Designing a minibinder against a Rhodothermaceae peptidase A2 domain-containing protein

The starting design is a 78-residue minibinder that lays its second strand along a strand of the target, a peptidase A2 domain-containing protein from a Rhodothermaceae bacterium, with its second helix resting alongside.

Target sequence: MPSFESTIQNNQPLLTVQVSIPNSNLPNSSAGFVALLDTGAQLTSLSPKVPQTLGLMQIGTGTIVPASGQHINVPKFHVRIDIPIATNVQLKGGGQYQSAYLQGKDMDVFQLPFQPPNYDVLLGMDFISLFHITLFRGRFILSN

Starting binder sequence: QDERERRDSVFLRVERDEGGRIVAIVAFSADGELTAQGVLDLMKALDDNRLVVDGRPFTESDKSVIRAFLEHFLSALQ

Predicted starting complex, target first:
């Protein structure tokens, strides 16, 4: 079964994702970032570090309502987000292969008004719903 | 045994689209089954900038993506 699997540390399912500028031929239009898998979030967001690192062009604004209840206008970007989904099919014999394909989608995302201390991407259900998700005994699996 | 260790090679191939986005990562052993130790050796080589393409090591950003794949693969082997 093609999947990504890792451990959950301190009750946080963290993984590295690739964030890219869709359909870009420019150098340095993609990079890896630490993401938090958050099934309690409907929408995916980026820390300010991500647009700064990639030079993302703002495509608009959105409004978020934090716990304070005051609306905050935040930048919106169009990106591609991928995770490495491995196939465990060819692990034996001379010249064996283990491969991962980067899988995800192009999507609109919002910038967080703060920099989280231990992740740069908050993956919400708009992304997570692409996969089957399993949480079991301190591990998480995303499969398709 | 020592002679075999000197000749064992583990390779990493990274496939990219025209914009340089990583689209596939392939790890393999030239002369045997890819082992957990082989993957650990590859991860160290990645971190030490000993894996090069056209004489250039991977960027830190690319390393983070590649490392995530190798950690996943290592976990599947253990």
């Amino acid at each position: 079964m093609p999947s990504f699997e890792s451990t959950i540390q301190n009750n946080q399912p963290l993984l590295t994702v690739q964030v890219s500028i869709p359909n870009s031929n420019l150098p340095n239009s993609s990079a890896g970032f630490v993401a938090l898998l958050d099934t309690g979030a409907q929408l995916t967001s980026l820390s300010p570090k991500v647009p700064q690192t990639l030079g993302l062009m703002q495509i608009g604004t959105g409004t978020i309502v934090p716990a304070s209840g005051q609306h905050i206008n935040v930048p919106k970007f169009h990106v591609r987000i991928d995770i490495p989904i491995a196939t465990n099919v060819q692990l034996k014999g001379g010249g064996q292969y283990q491969s991962a394909y980067l899988q995800g989608k192009d999507m609109d995302v919002f910038q967080l008004p703060f920099q989280p201390p231990n992740y740069d991407v908050l993956l919400g259900m708009d992304f997570i719903s692409l996969f089957h998700i399993t949480l079991f005994r301190g591990r998480f699996i995303l499969s398709n | 045994q020592d002679e075999r260790e000197r000749r064992d090679s583990v390779f990493l191939r990274v496939e990219r689209d025209e914009g340089g986005r990583i689209v596939a990562i392939v790890a393999f052993s030239a002369d045997g089954e890819l082992t957990a130790q082989g993957v650990l050796d590859l991860m160290k080589a990645l971190d030490d900038n000993r894996l090069v393409v056209d004489g250039r090591p991977f960027t830190e950003s690319d390393k983070s993506v590649i490392r995530a794949f190798l950690e996943h693969f290592l976990s599947a082997l253990q």

Binder V23, I25 and A27 make backbone hydrogen bonds with target L102, A100 and Q98. From the helix, binder F69 covers target S99 and A100, and binder H72 meets target F4 and E5. All structures and outcomes here come from computed models of the interface, not from measurements. Substitutions are always in the binder, and each mutant is compared with the parent sequence, the best design so far.

1. The first mutant combines I22->S, S29->L and E33->V. I22 hydrogen-bonds to target Q18 through its backbone and leans on target L102, while S29 and E33 only graze the region around target Q96. The predicted effect is strongly negative. No reliable bound arrangement emerges, so new contacts cannot be read. Serine may be too small and polar to cover L102, though any of the substitutions could be responsible.

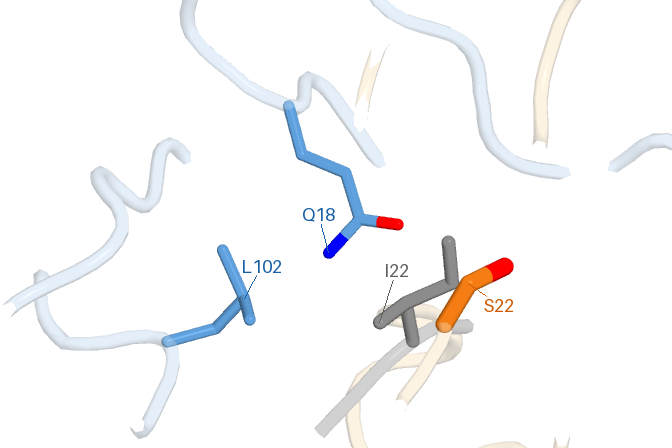
I22->S near target Q18 and L102, with the mutant laid onto the parent's pose; in the close-ups the old side chain is gray, the new one orange and the target's residues blue. Throughout, dashed lines are the polar contacts of just the one model drawn; a bond that most other predictions lack is treated as absent in the text.

2. Next come A27->V, F28->Y and A76->R. In the strand, A27 pairs with target Q98 and F28 lies against target Y97; A76, in the helix, has no lasting contact. This mutant is predicted to bind better and becomes the parent sequence. Both strand contacts persist, R76 only brushes the target, and binder S29 and L34 gain backbone hydrogen bonds to target Q96. Valine's preference for strands may help extend the pairing, but its contribution is not isolated.

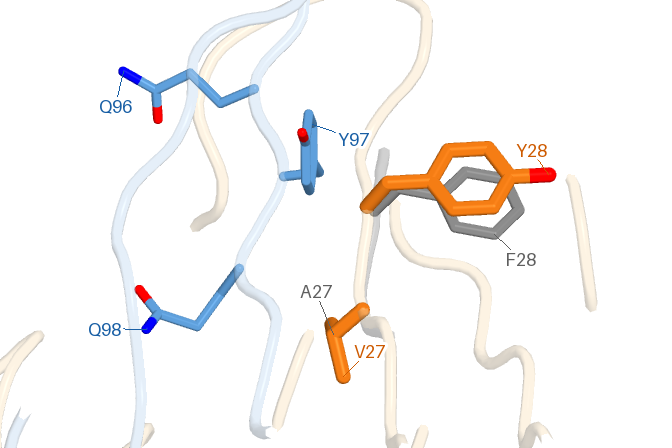
A27->V and F28->Y beside target Q96, Y97 and Q98.

3. I25->N and V27->Q alter strand residues that pair with target A100 and Q98; I25 also touches target L102. The combination is predicted to be severely damaging, and the model finds no convincing complex. Polar amides probably replace these branched hydrophobic side chains poorly, either at the interface or within the binder's fold.

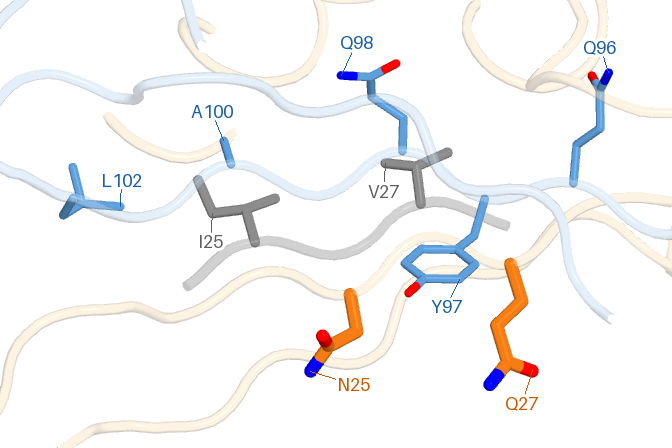
I25->N and V27->Q, laid onto the parent's pose, with target Q96, Y97, Q98, A100 and L102.

4. This mutant carries I25->L, V65->A and F73->I. I25 rests against target L102, and helix residues V65 and F73 against target Q18 and Q98. It is a far poorer predicted binder, with no dependable placement on the target. All the replacements are hydrophobic, so side-chain shape or lost bulk may be the problem.

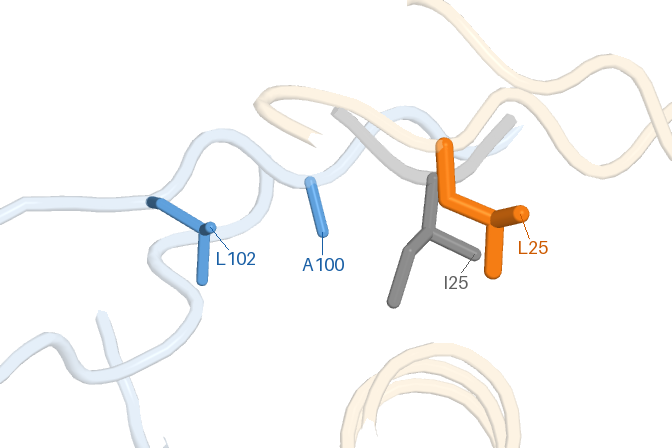
I25->L with target A100 and L102.

5. A24->W and Y28->V change strand residues touching target Y101 and Y97, and S61->M changes a helix residue beside target A31. The mutant is expected to be a weaker binder. W24 adds target S99, V28 keeps Y97, and M61 reaches target N28 and T53, but binder H72 loses its hold on target E5. The added bulk may nudge the helix out of place.

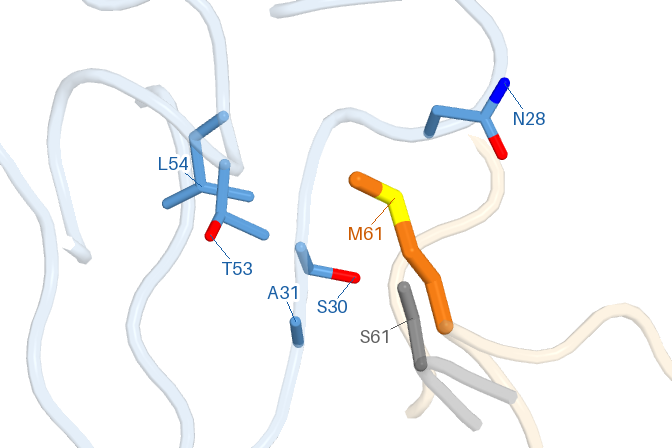
S61->M among target N28, S30, A31, T53 and L54.

6. R21->Y and L34->M lie in the loops on either side of the strand. R21 forms a salt bridge with target D82, despite the nearby positive charge of target R80, and L34 contacts target Q96 and Y97. Predicted binding is much worse, and the docking becomes uncertain. Tyrosine cannot form the salt bridge, a plausible cost, although methionine may also contribute.

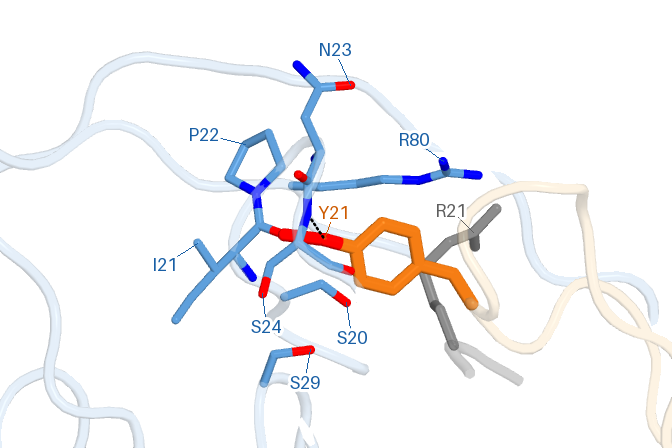
R21->Y with target S20, I21, P22, N23, S24, S29 and R80.

7. I25->V and L34->A shorten side chains that touch target L102 and target Q96 and Y97, respectively. The predicted effect is sharply negative, leaving no trustworthy model of the complex. Valine retains isoleucine's branching, so either its shorter reach or the loss of bulk at position 34 may be at fault.

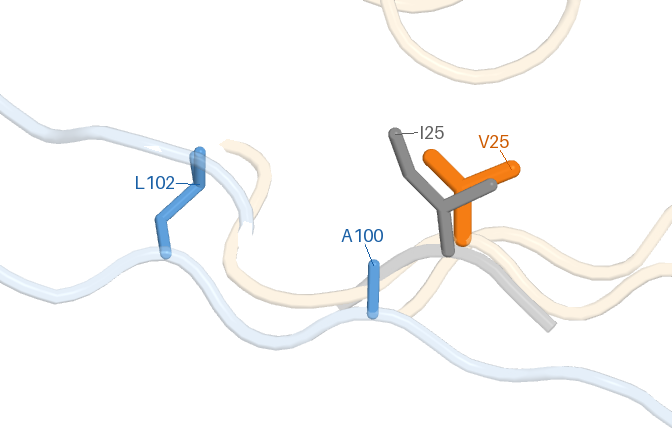
I25->V beside target A100 and L102.

8. Here I25->K, L34->F and F73->M replace residues lying against target L102, Q96 and Q98, respectively. This mutant is expected to be a much weaker binder, and its position on the target is unresolved. A lysine charge beside hydrophobic L102 is a likely liability, but the other substitutions cannot be cleared.

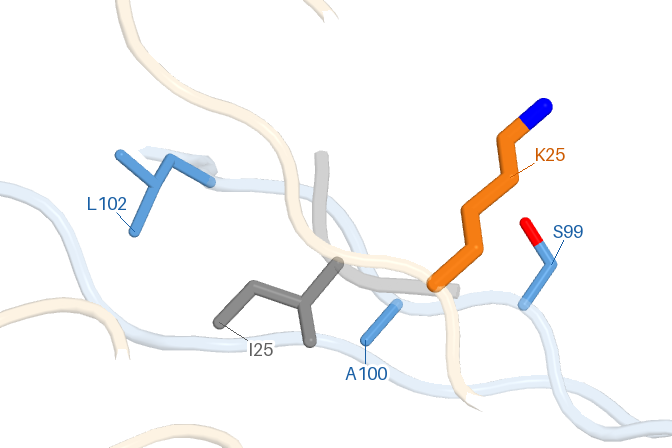
I25->K with target S99, A100 and L102.

9. V26->I enlarges a strand residue touching target Y97, and F73->I trims a helix residue touching target Q98. The pair is predicted to be advantageous and is carried forward. Both contacts remain, binder L34 gains target Q98, and binder F69 and H72 now reach target A86, perhaps because the helix settles closer. Since F73->I is acceptable here, suspicion in mutant 4 shifts toward I25->L or V65->A.

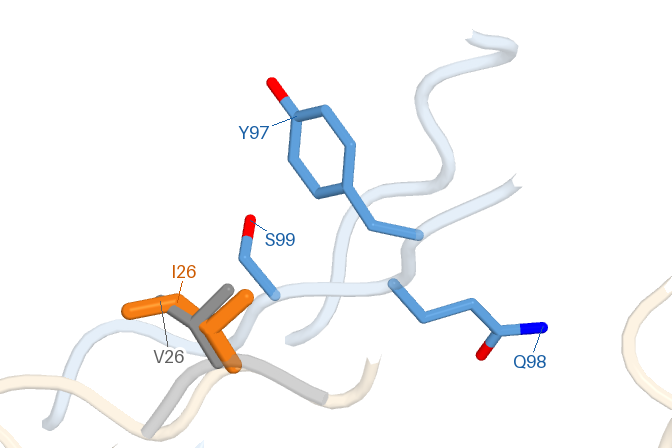
V26->I alongside target Y97, Q98 and S99.

10. Y28->D and H72->A each remove a ring. Y28 lies against target L91 and Y97, while H72 touches target F4 and A86 and hydrogen-bonds to the backbone of target E5. The mutant is predicted to bind far worse. D28 keeps only Y97, and A72 touches F4 and target P84 but cannot make the hydrogen bond. Binder R21 and I22 also lose contacts, suggesting that the disturbance spreads along the interface.

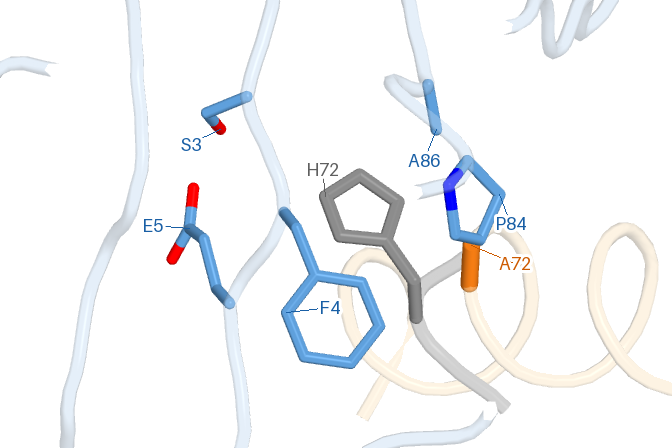
H72->A with target S3, F4, E5, P84 and A86.

11. The substitutions are A30->H, E33->Q and F69->I. In the loop, A30 grazes target G95 and E33 touches target Q96; in the helix, F69 spans target P84, A86 and Q98 through A100. The result is a poorer predicted binder. H30 finds no stable partner, Q33 only skims target G94, and I69 retains just P84 and A100. Isoleucine probably cannot cover the surface that a flat ring does.

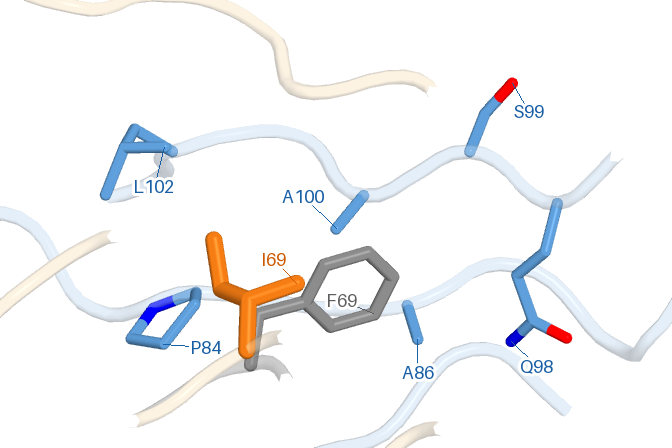
F69->I with target P84, A86, Q98, S99, A100 and L102.

12. L34->V, K44->D and S75->R are made together. L34 contacts target Q96 and Q98, K44 in the first helix has no regular partner, and S75 lightly touches target E5 and R139. The predicted effect is positive, and this becomes the parent sequence. V34 fits against both glutamines, D44 stays off the interface, and R75 reaches target S6 and T7. Binder A68 gains target F4, although binder R76 loses a salt bridge with E5. Broader helix contact may explain the gain, but credit cannot be divided.

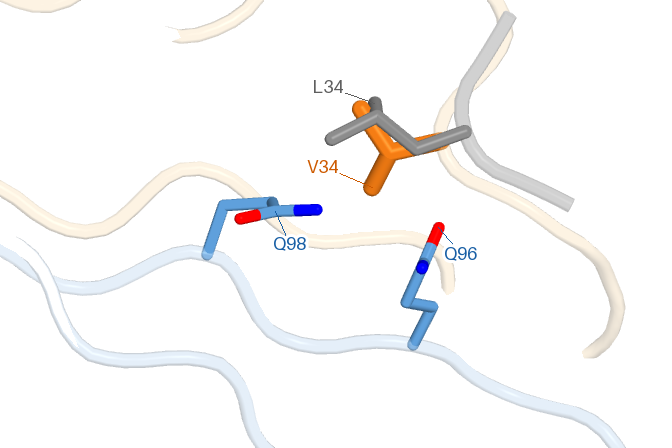
L34->V next to target Q96 and Q98.

13. This mutant has G19->N, I25->A and V65->A. The backbone of loop residue G19 hydrogen-bonds to target S29, I25 meets target A100 and L102, and V65 makes only glancing contacts. These substitutions are predicted to be highly damaging. N19 lies against target N23 through N25, A65 loses touch, and binder R21 loses its salt bridge. A25 keeps the backbone pairing but not L102, suggesting that pairing alone is insufficient.

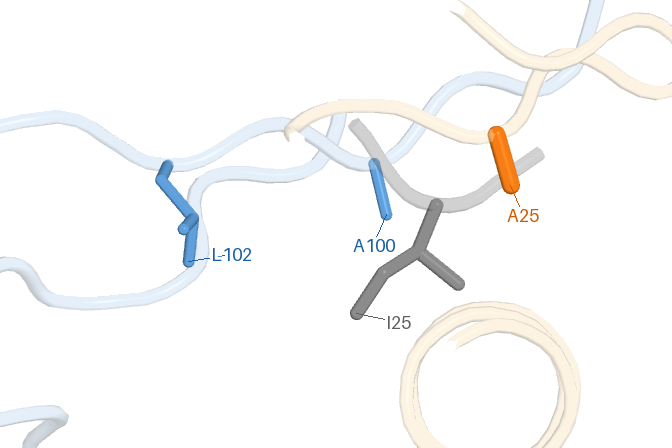
I25->A with target A100 and L102.

14. I22->R, F69->L and R76->L replace a loop residue against target L102, the ring over target A86 and Q98 through A100, and a residue brushing target S3 and E5. A much weaker binder is expected. The binder shifts: R22 lands beside target R80, L69 moves toward target P84, Y101 and L102, and L76 grazes A86. Binder R21 loses its salt bridge. Charge repulsion and loss of the ring are both plausible causes.

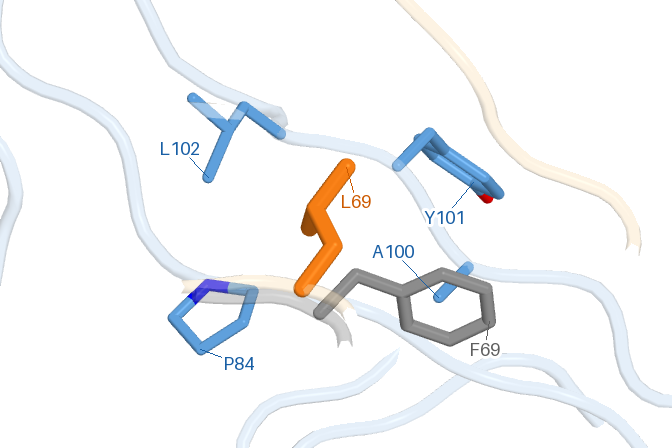
F69->L with target P84, A100, Y101 and L102, the old binder laid onto the new pose.

15. G20->Y, I26->S and R76->I affect a loop glycine grazing target S30, a strand residue against target Y97, and the arginine near target E5. The predicted effect is large and negative. Y20 meets target N25 through P27, S26 hydrogen-bonds to target Y97 and S99, and I76 has no lasting contact. The contacts do not explain the drop; the loop may need glycine's flexibility, or the strand a branched hydrophobic residue.

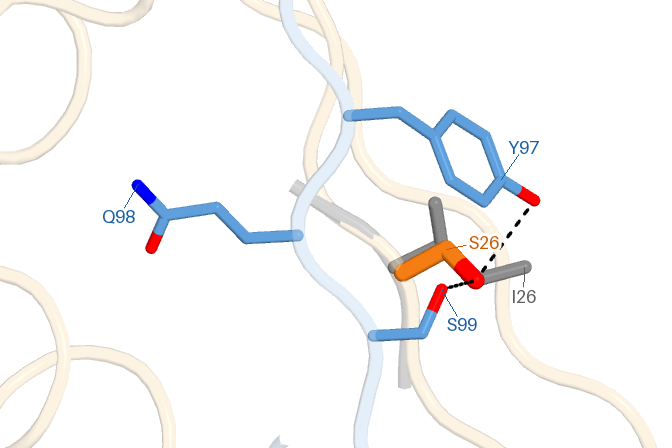
I26->S with target Y97, Q98 and S99.

16. G32->R accompanies F69->L. Binder G32 makes backbone hydrogen bonds with target G94 and Q96, and F69 covers target A86 and Q98 through A100. This is a markedly poorer predicted binder. R32 loses both bonds, L69 trades A86, Q98 and S99 for target P84 and L102, and binder I25 loses L102. The strand and helix both appear to be seated less well.

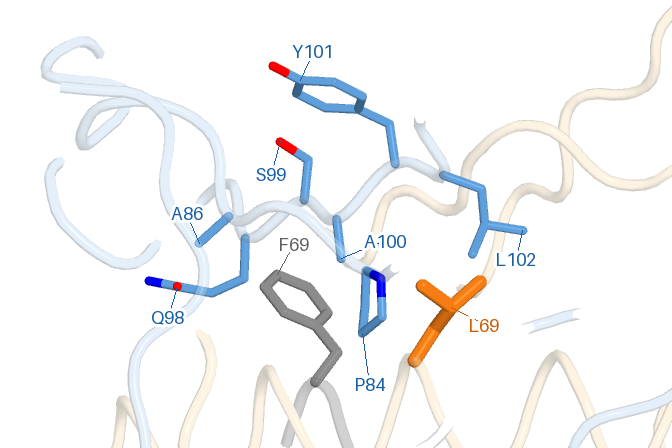
F69->L with target P84, A86 and Q98 through L102.

17. G19->N is paired with F69->L, changing the glycine bonded to target S29 and the ring over target A86 and Q98 through A100. The mutant is predicted to bind worse. N19 again meets target N23 through N25, L69 again gives up A86, Q98 and S99, and binder R21 and I22 lose contacts. The recurring pattern suggests that leucine fits this patch poorly.

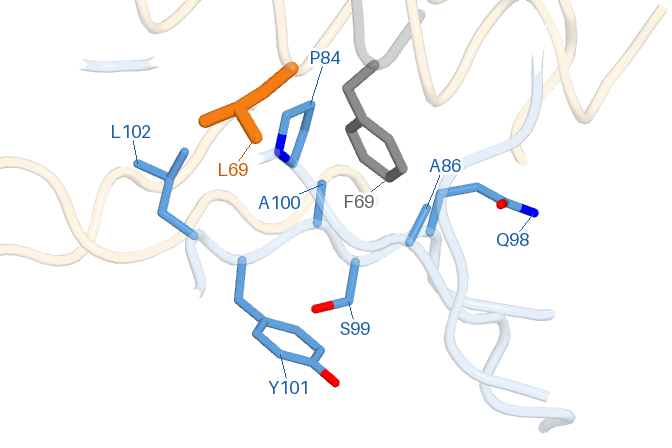
F69->L among target P84, A86, Q98, S99, A100, Y101 and L102.

18. G19->N, G32->R and D48->R replace the glycines bonded to target S29 and to target G94 and Q96, plus a first-helix residue without steady contacts. The combination is predicted to be tolerated, with about equal binding, and the parent sequence is kept. N19 meets target N23 through N25, R48 stays clear, and R32 keeps the bond to G94, which binder E33 now also engages. This tolerance points to F69->L as the likely liability in mutants 16 and 17.

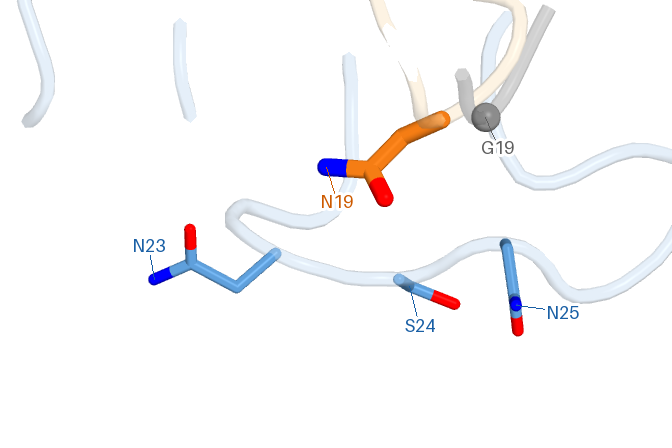
G19->N beside target N23, S24 and N25.

The best design is mutant 12, which carries V26->I, A27->V, F28->Y, L34->V, K44->D, F73->I, S75->R and A76->R. It is predicted to bind far better than the starting design, with a confidently modelled interface.

Final binder sequence: QDERERRDSVFLRVERDEGGRIVAIIVYSADGEVTAQGVLDLMDALDDNRLVVDGRPFTESDKSVIRAFLEHILRRLQ

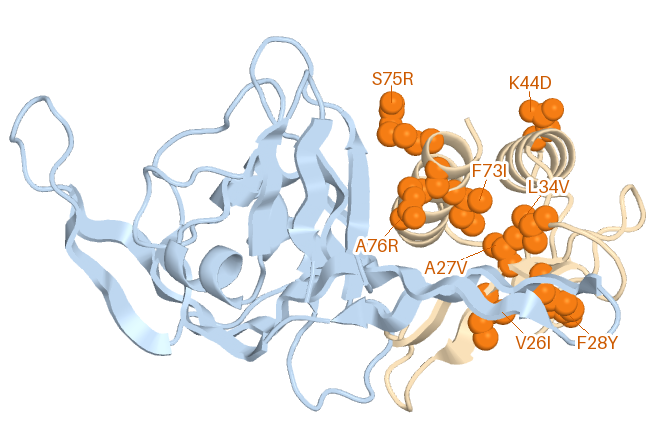
The whole final complex, with the target pale blue, the binder pale orange and side chains that differ from the start as orange spheres.

Against this target, the predictions favor a binder strand paired with target Q96 through L102. They favor isoleucine at binder position 25 against target L102, branched hydrophobic residues at 22, 26, 27 and 34, and an aromatic ring at 28 beside target Y97. Every mutant altering I25 is a far poorer predicted binder, although each has other substitutions too. In the helix, the favored residues are F69 over target A86 and Q98 through A100, H72 bonded to the backbone of target E5, I73 against target Q98, and R75 reaching target S6 and T7. Binder R21 supplies a salt bridge to target D82.

The predictions argue against polar or charged replacements for the strand's hydrophobic residues, aliphatic replacements for F69, and further positive charge near target R80. Because the substitutions come in groups, these preferences are inferences, and they suggest that preserving the strand pairing and helix fit matters more than adding peripheral contacts.